# Substitutions in a minibinder against a phage adaptor protein

The target is a phage adaptor protein from the Rhizobium/Agrobacterium group.

Target sequence: MIATCAELIASVKDYSLRTDAPVEMLIQLAESEIAPMIKHYKALKTVDIPINANLTAPLPNDLHELRYVKVDNRNTKQVGVFGGVAPSSEVAFVVLDGLMHFSGYGELETAKVVYWSKIPALNASNPTNWLLTDYPSVYLYATLVQLYRWARDIDGEASASASLGQAMSALVIDDKRYNQSGTGYTFGGVDGW

Starting minibinder: SKDRPYFKGKVYTIEELIELYKKYKKELGENSIDAIVARIFATYWYLNLYGEEHEEEVERLLQ

Predicted starting complex, target first:
């Protein structure tokens, strides 16, 4: 039923019984509110990035959060700008100004970066993403929260917020199940055979 | 060797990294990217070599 940005807009209008709301803007606000809360296996990406001669590599443009970085198959330690010392590693890096800055022993040629990506914004040029495809109720209720807030409808906002919480809980549960089955700890999972 | 990490395409001793930080601090300012990165790695490799209990010592050397 809700497979595209256009269908989401229509569903928001139908659910709210409003035709006067700026639904495209409200989708953007909804995305801004929910995006920081989503670390999900469908957002995971792996890229190999060459380390330049100055021992830097750019962060991926769609980075939400780093999971880990390996350099030439060696584990690395991310060092905080103001943080303390972590257990020793042969390679360390710091993230500053959109770059990973590396230091370590031996040559440092390629960074394998594993990260949670940003969810691409929905619009006419980008009519779907995995969040809309697999969790359309998250998009629907997150947009309805913004609509009722825009309309100053306290009861509508409270109801939509509760429904969003339930939809987000389902998303979190699915992520936990996937991660457990991928580690071989879940009974009857692929690794559990 | 563990006392000669790579930094900015060169191999440095930890003492050389400390001096590099001081150069960047003086020439570019304490909050410059190069100064911040040099300080972080000089601290990291110092404590990796000598132990985490030496945090106050390295902070003093970086002043």
């Amino acid at each position: 039923m809700i497979a595209t940005c256009a269908e989401l807009i229509a569903s928001v209008k139908d659910y709210s019984l409003r035709t006067d709301a700026p639904v495209e803007m409200l989708i953007q606000l909804a995305e801004s509110e929910i995006a920081p809360m989503i670390k999900h296996y469908k957002a995971l990406k792996t890229v190999d990035i060459p380390i330049n001669a100055n021992l830097t590599a750019p962060l991926p443009n769609d980075l939400h959060e780093l999971r880990y970085v390996k350099v030439d198959n060696r584990n690395t330690k991310q060092v905080g700008v103001f943080g303390g010392v972590a257990p020793s590693s042969e390679v360390a890096f710091v993230v500053l100004d959109g770059l990973m800055h590396f230091s370590g022993y031996g040559e440092l040629e390629t960074a394998k970066v594993v990260y949670w990506s940003k969810i691409p914004a929905l619009n006419a040029s980008n009519p779907t993403n995995w969040l809309l495809t697999d969790y359309p109720s998250v998009y629907l209720y997150a947009t309805l929260v913004q609509l009722y807030r825009w309309a100053r409808d306290i009861d509508g906002e409270a109801s939509a917020s509760a429904s969003l919480g339930q939809a987000m809980s389902a998303l979190v549960i699915d992520d936990k199940r996937y991660n457990q089955s991928g580690t071989g700890y879940t009974f009857g999972g692929v690794d559990g055979w | 060797s563990k006392d000669r990490p790579y930094f900015k395409g060169k191999v440095y001793t930890i003492e050389e990294l400390i001096e590099l930080y001081k150069k960047y601090k003086k020439e570019l300012g304490e909050n410059s990217i190069d100064a911040i990165v040099a300080r972080i790695f000089a601290t990291y490799w110092y404590l990796n070599l000598y132990g985490e209990e030496h945090e106050e010592e390295v902070e003093r050397l970086l002043q």

All structures and binding effects described here were predicted by computer, and none was measured experimentally.

## K2L and F41Y

The first candidate combined K2L and F41Y, and came out far behind the starting design in the prediction. Binder K2, in a loop, had lain against target Y105 and formed a backbone hydrogen bond with it. F41, on helix 2, had rested on target A92, F93, V94 and H101 through S103. The added hydroxyl may have fitted poorly there, but the candidate could not be placed reliably, and neither substitution could be singled out. The starting design remained the running best.

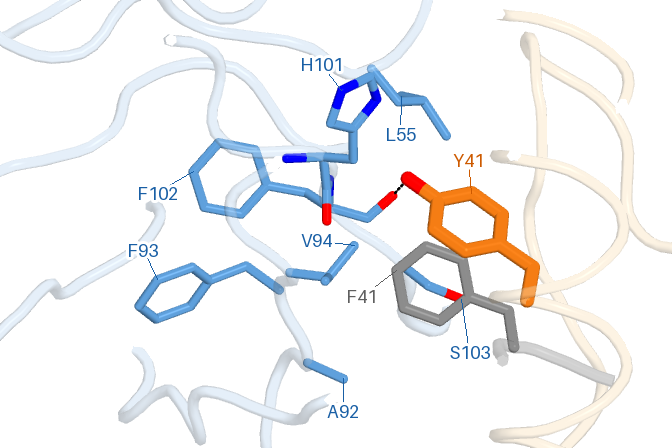
F41Y near target A92, V94, H101 and S103, with the old side chain gray, the new one orange and target residues blue. Dashes in these pictures mark polar contacts in a single prediction; only those that persist from model to model count as bonds in the text.

## D3P and K8R

With the loop substitutions D3P and K8R, the modelled interface deteriorated. P3 pressed against target Y105, which D3 had only grazed, while R8 stayed as peripheral as the lysine. Binder K2 lost its backbone hydrogen bond to Y105, perhaps because proline constrained the neighbouring chain. The pair was dropped.

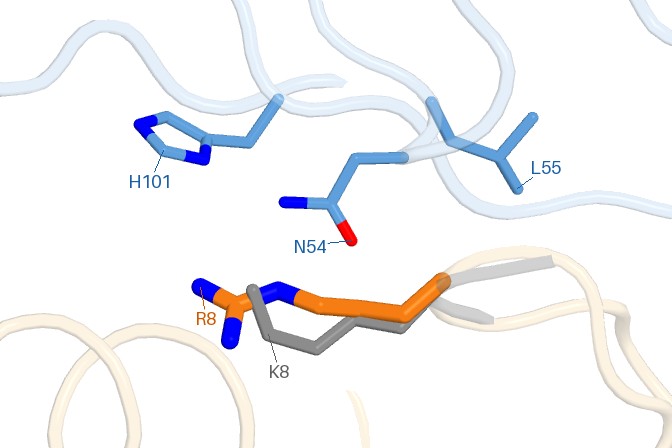
K8R beside target N54, L55 and H101.

## P5V and T43I

P5V with T43I was expected to enhance affinity, and this candidate became the running best. V5, in strand 1, lay against target Y105 as proline had, and position 43, on helix 2, lacked a stable contact before and after. Elsewhere, binder W45 gained target V91 and A92, and N48 hydrogen-bonded to Y105, although V37 left target V94. Valine suits strands and isoleucine suits helices better than threonine does, so either might have steadied the fold.

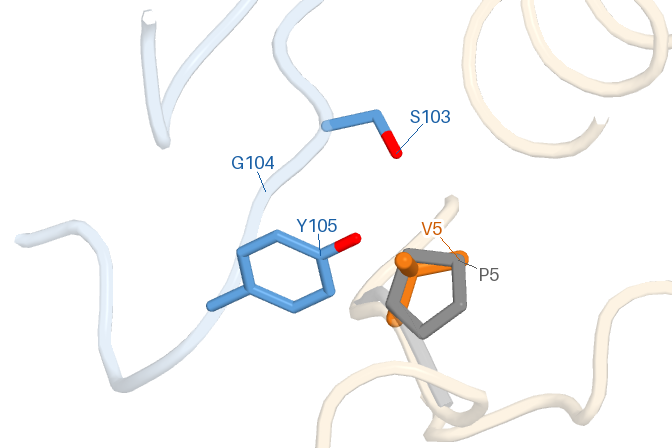
P5V next to target S103, G104 and Y105.

## L47M

L47M left predicted affinity essentially unchanged and was not kept. On helix 2 of the running best, L47 had no consistent partner, and the more flexible methionine only brushed target V85 and P87.

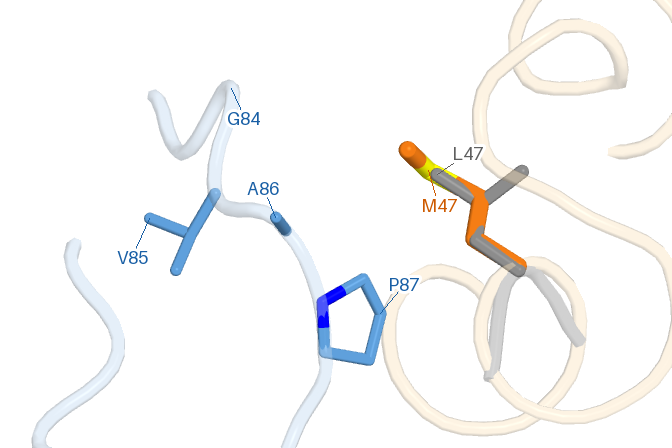
L47M near target V85, A86 and P87.

## F41R

The F41R candidate was expected to be a much weaker binder and was discarded. Arginine left the patch that the phenyl ring had covered and hydrogen-bonded to the backbone of target N54, L55 and F102. The whole binder shifted, losing the hold of K2 and V5 on target Y105 and the bond from Y6 to target S103. New polar contacts apparently could not replace a flat, nonpolar ring.

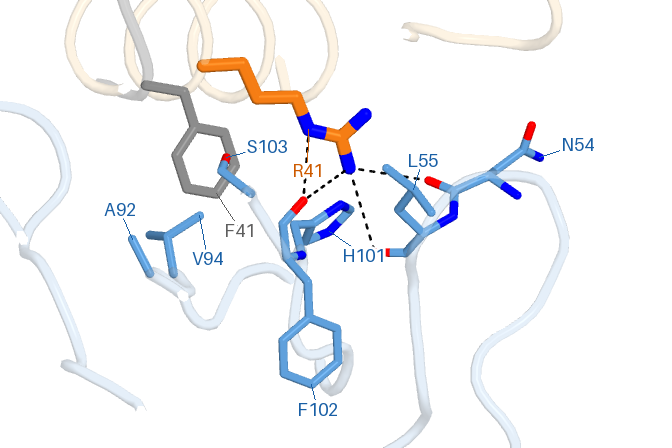
F41R among target N54, L55, V94 and F102.

## K2R

K2R made no appreciable difference in the prediction and was not adopted. Arginine, also long and positively charged, preserved both the backbone hydrogen bond and the packing with target Y105.

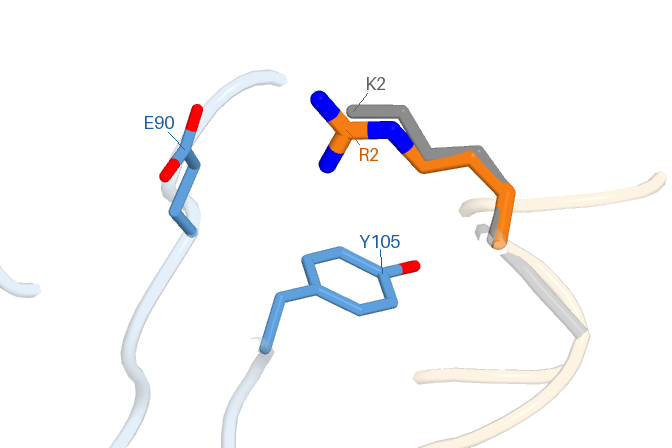
K2R beside target E90 and Y105.

## K2P and V5M

When K2P was paired with V5M, the modelled interface deteriorated sharply, and both were discarded. P2 retained the backbone hydrogen bond to target Y105 but no longer lay against it, while M5 touched target G104 as well as Y105. These small differences did not explain so large a drop. Proline's rigidity or the loss of a strand-favoring valine may have contributed.

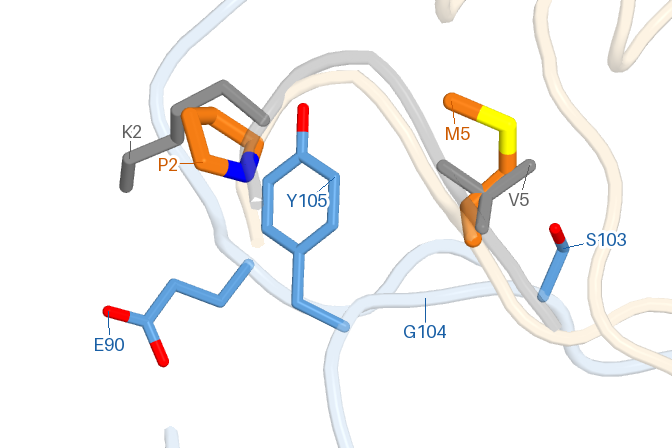
V5M and K2P around target G104 and Y105.

## F7M

F7M was expected to reduce affinity and was set aside. In strand 1, methionine settled against target S103, whereas phenylalanine had only skimmed S103 and L55. However, binder I33 lost target L96, and W45 lost target A92. The ring may have supported the binder's own structure, an indirect role that interface contacts alone would miss.

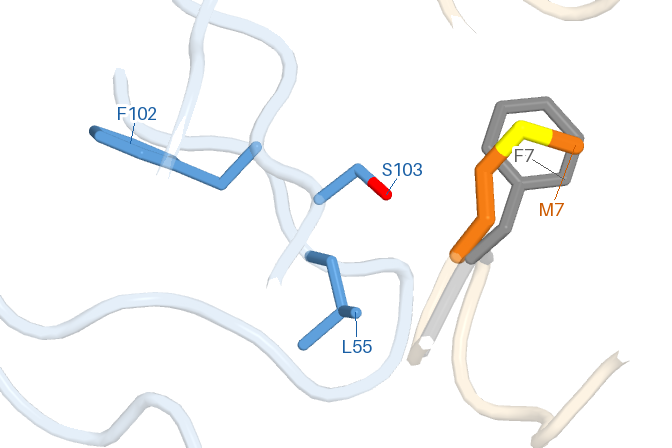
F7M near target L55, F102 and S103.

## V5I and I33A

The candidate carrying V5I and I33A finished level in the prediction, so the running best stood. I5, branched like valine, still rested on target Y105. On helix 2, alanine hardly reached target L96 and D97, which I33 had covered, and binder N48 lost its hydrogen bond to Y105. Those contacts seemed dispensable, unless I5 compensated.

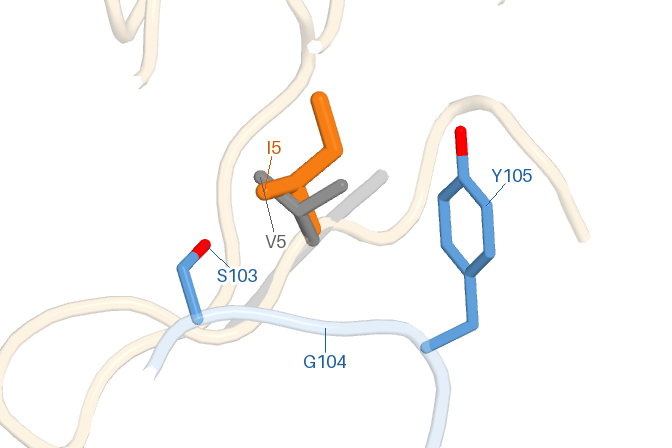
V5I alongside target S103, G104 and Y105.

## Y6L

Predicted binding held steady with Y6L, which was not retained. In strand 1, leucine traded the tyrosine's contacts with target G106 and E107 for one with target L108. The backbone hydrogen bonds to target S103 and G104 survived, suggesting that the main chain mattered more here than the ring.

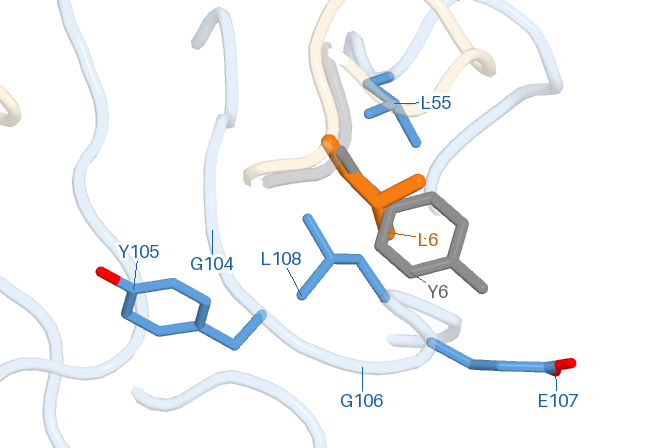
Y6L near target G104, G106, E107 and L108.

## Y44L

Y44L neither enhanced nor reduced expected affinity and was left behind. Y44, on helix 2, had spanned target K77, V79, V85 and A92. Leucine kept only V79, while binder V37 regained target V94. A smaller hydrophobic side chain appeared sufficient in this background.

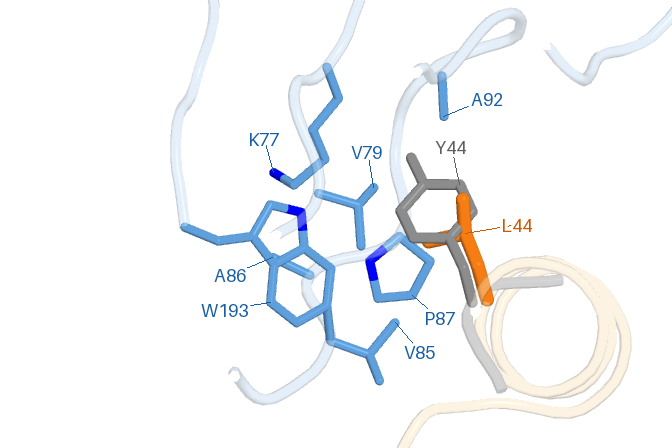
Y44L facing target K77, V79, V85 and A92.

## K8E

Reversing a charge with K8E had no clear predicted effect, and lysine stayed. Both side chains merely skirted target A53, N54 and L55, probably too loosely for charge to matter.

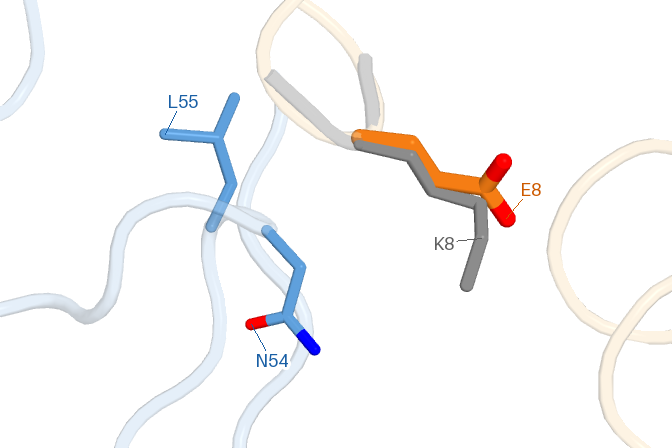
K8E beside target N54 and L55.

## E52I

E52I tied with the running best in the prediction and was not taken forward. This loop glutamate had leaned on target V85, while isoleucine made only glancing contact with V85 and A86. Extra hydrophobicity presumably offered little without close packing.

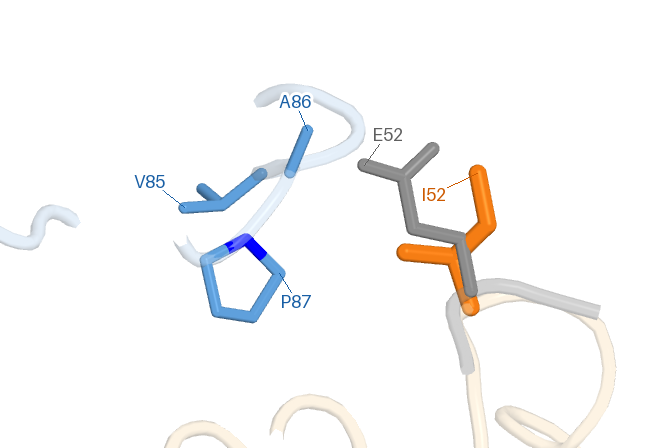
E52I near target V85, A86 and P87.

## K8G and V11K

With K8G and V11K, the modelled interface was about as good as before, and neither was kept. G8 remained at the fringe of target A53 through L55, and position 11, in strand 2, had no lasting contact with either side chain. Binder V37 gained target V94, while W45 lost target A92 and N48 lost its bond to target Y105.

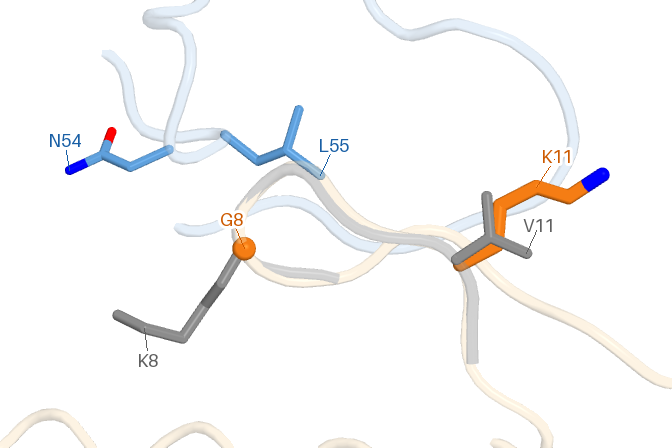
K8G next to target N54 and L55.

## N48M

N48M came out ahead in the prediction and became the running best. On helix 2, methionine gave up asparagine's hydrogen bond to target Y105 and lay along the target loop at P87, S89 and E90. Binder Y44 gained hydrogen bonds to the backbone of target S88 and S89, and I43 reached target V85, though W45 lost target V91 and A92. The longer, nonpolar side chain plausibly seated the helix more closely against this loop.

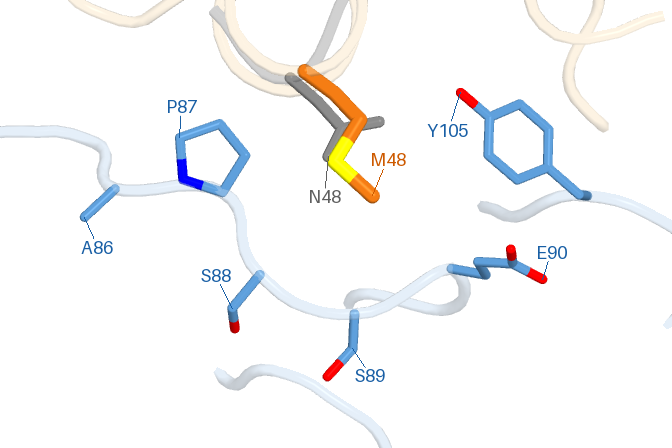
N48M with target P87, S89, E90 and Y105.

## F41H and Y44V

F41H together with Y44V was expected to give a weaker binder, and the pair was rejected. Histidine hydrogen-bonded to target S103 and the H101 backbone but lost the packing on F93 and V94. Valine still touched target V79 and P87 but could not replace tyrosine's bonds to S88 and S89. Binder Y6 also lost its bond to S103. Either substitution could have been responsible, since both reduced coverage of the target.

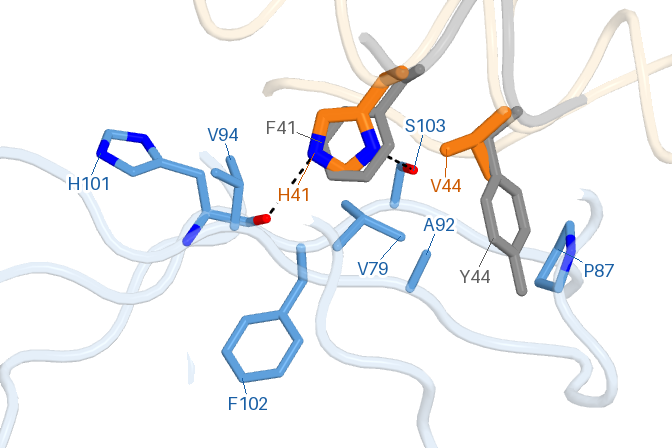
F41H and Y44V among target V79, P87, A92, H101 and S103.

## K2R and K10E

K2R with K10E left expected affinity about the same and was not adopted. R2 kept the backbone hydrogen bond to target Y105 without packing against it, and binder M48 lost target E90. Position 10, in strand 2, had no regular target partner with either charge.

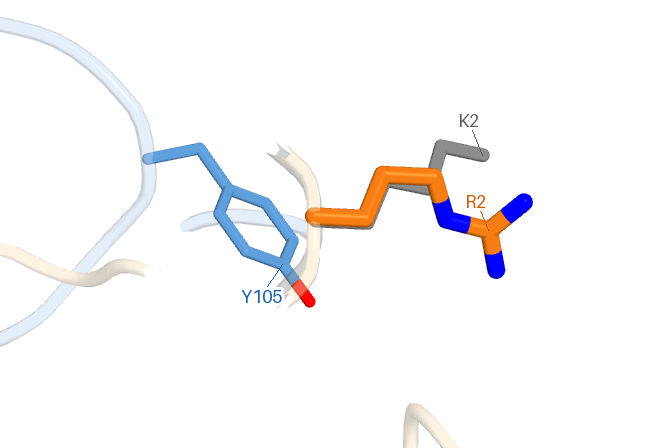
K2R beside target Y105.

## The final design

The best design overall carried P5V, T43I and N48M, and was expected to be a much stronger binder than the starting design.

Final sequence: SKDRVYFKGKVYTIEELIELYKKYKKELGENSIDAIVARIFAIYWYLMLYGEEHEEEVERLLQ

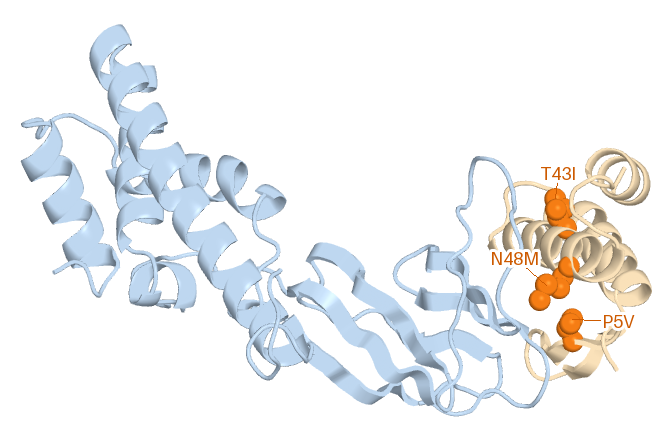
The final complex, with the target pale blue, the binder pale orange and the side chains changed by P5V, T43I and N48M as orange spheres.

## What this target wants from a binder

The predictions favored a helix laid across the target's strands, centred on a nonpolar aromatic ring. Binder F41 filled that role at target A92 through V94 and H101 through S103. Arginine there was very unfavorable, and tyrosine and histidine appeared only in losing pairs. Binder I40, on target V79, V81 and V94, and W45, on S103 through Y105, flanked it but were never varied.

Against the target loop from V85 to E90, the predictions favored a long, nonpolar methionine at binder position 48. Y44 hydrogen-bonded to that loop in the final design, although leucine had been tolerated before M48 arrived.

Along target S103 through Y105, the favored designs kept the backbone hydrogen bonds of binder positions 2 and 6. Lysine or arginine served at 2, tyrosine or leucine at 6, and valine or isoleucine at 5, with phenylalanine preferred to methionine at 7. Candidates with proline at 2 or 3 fell behind, though each carried another substitution. The changes tried at positions 8, 10, 11, 47 and 52 brought no predicted gain.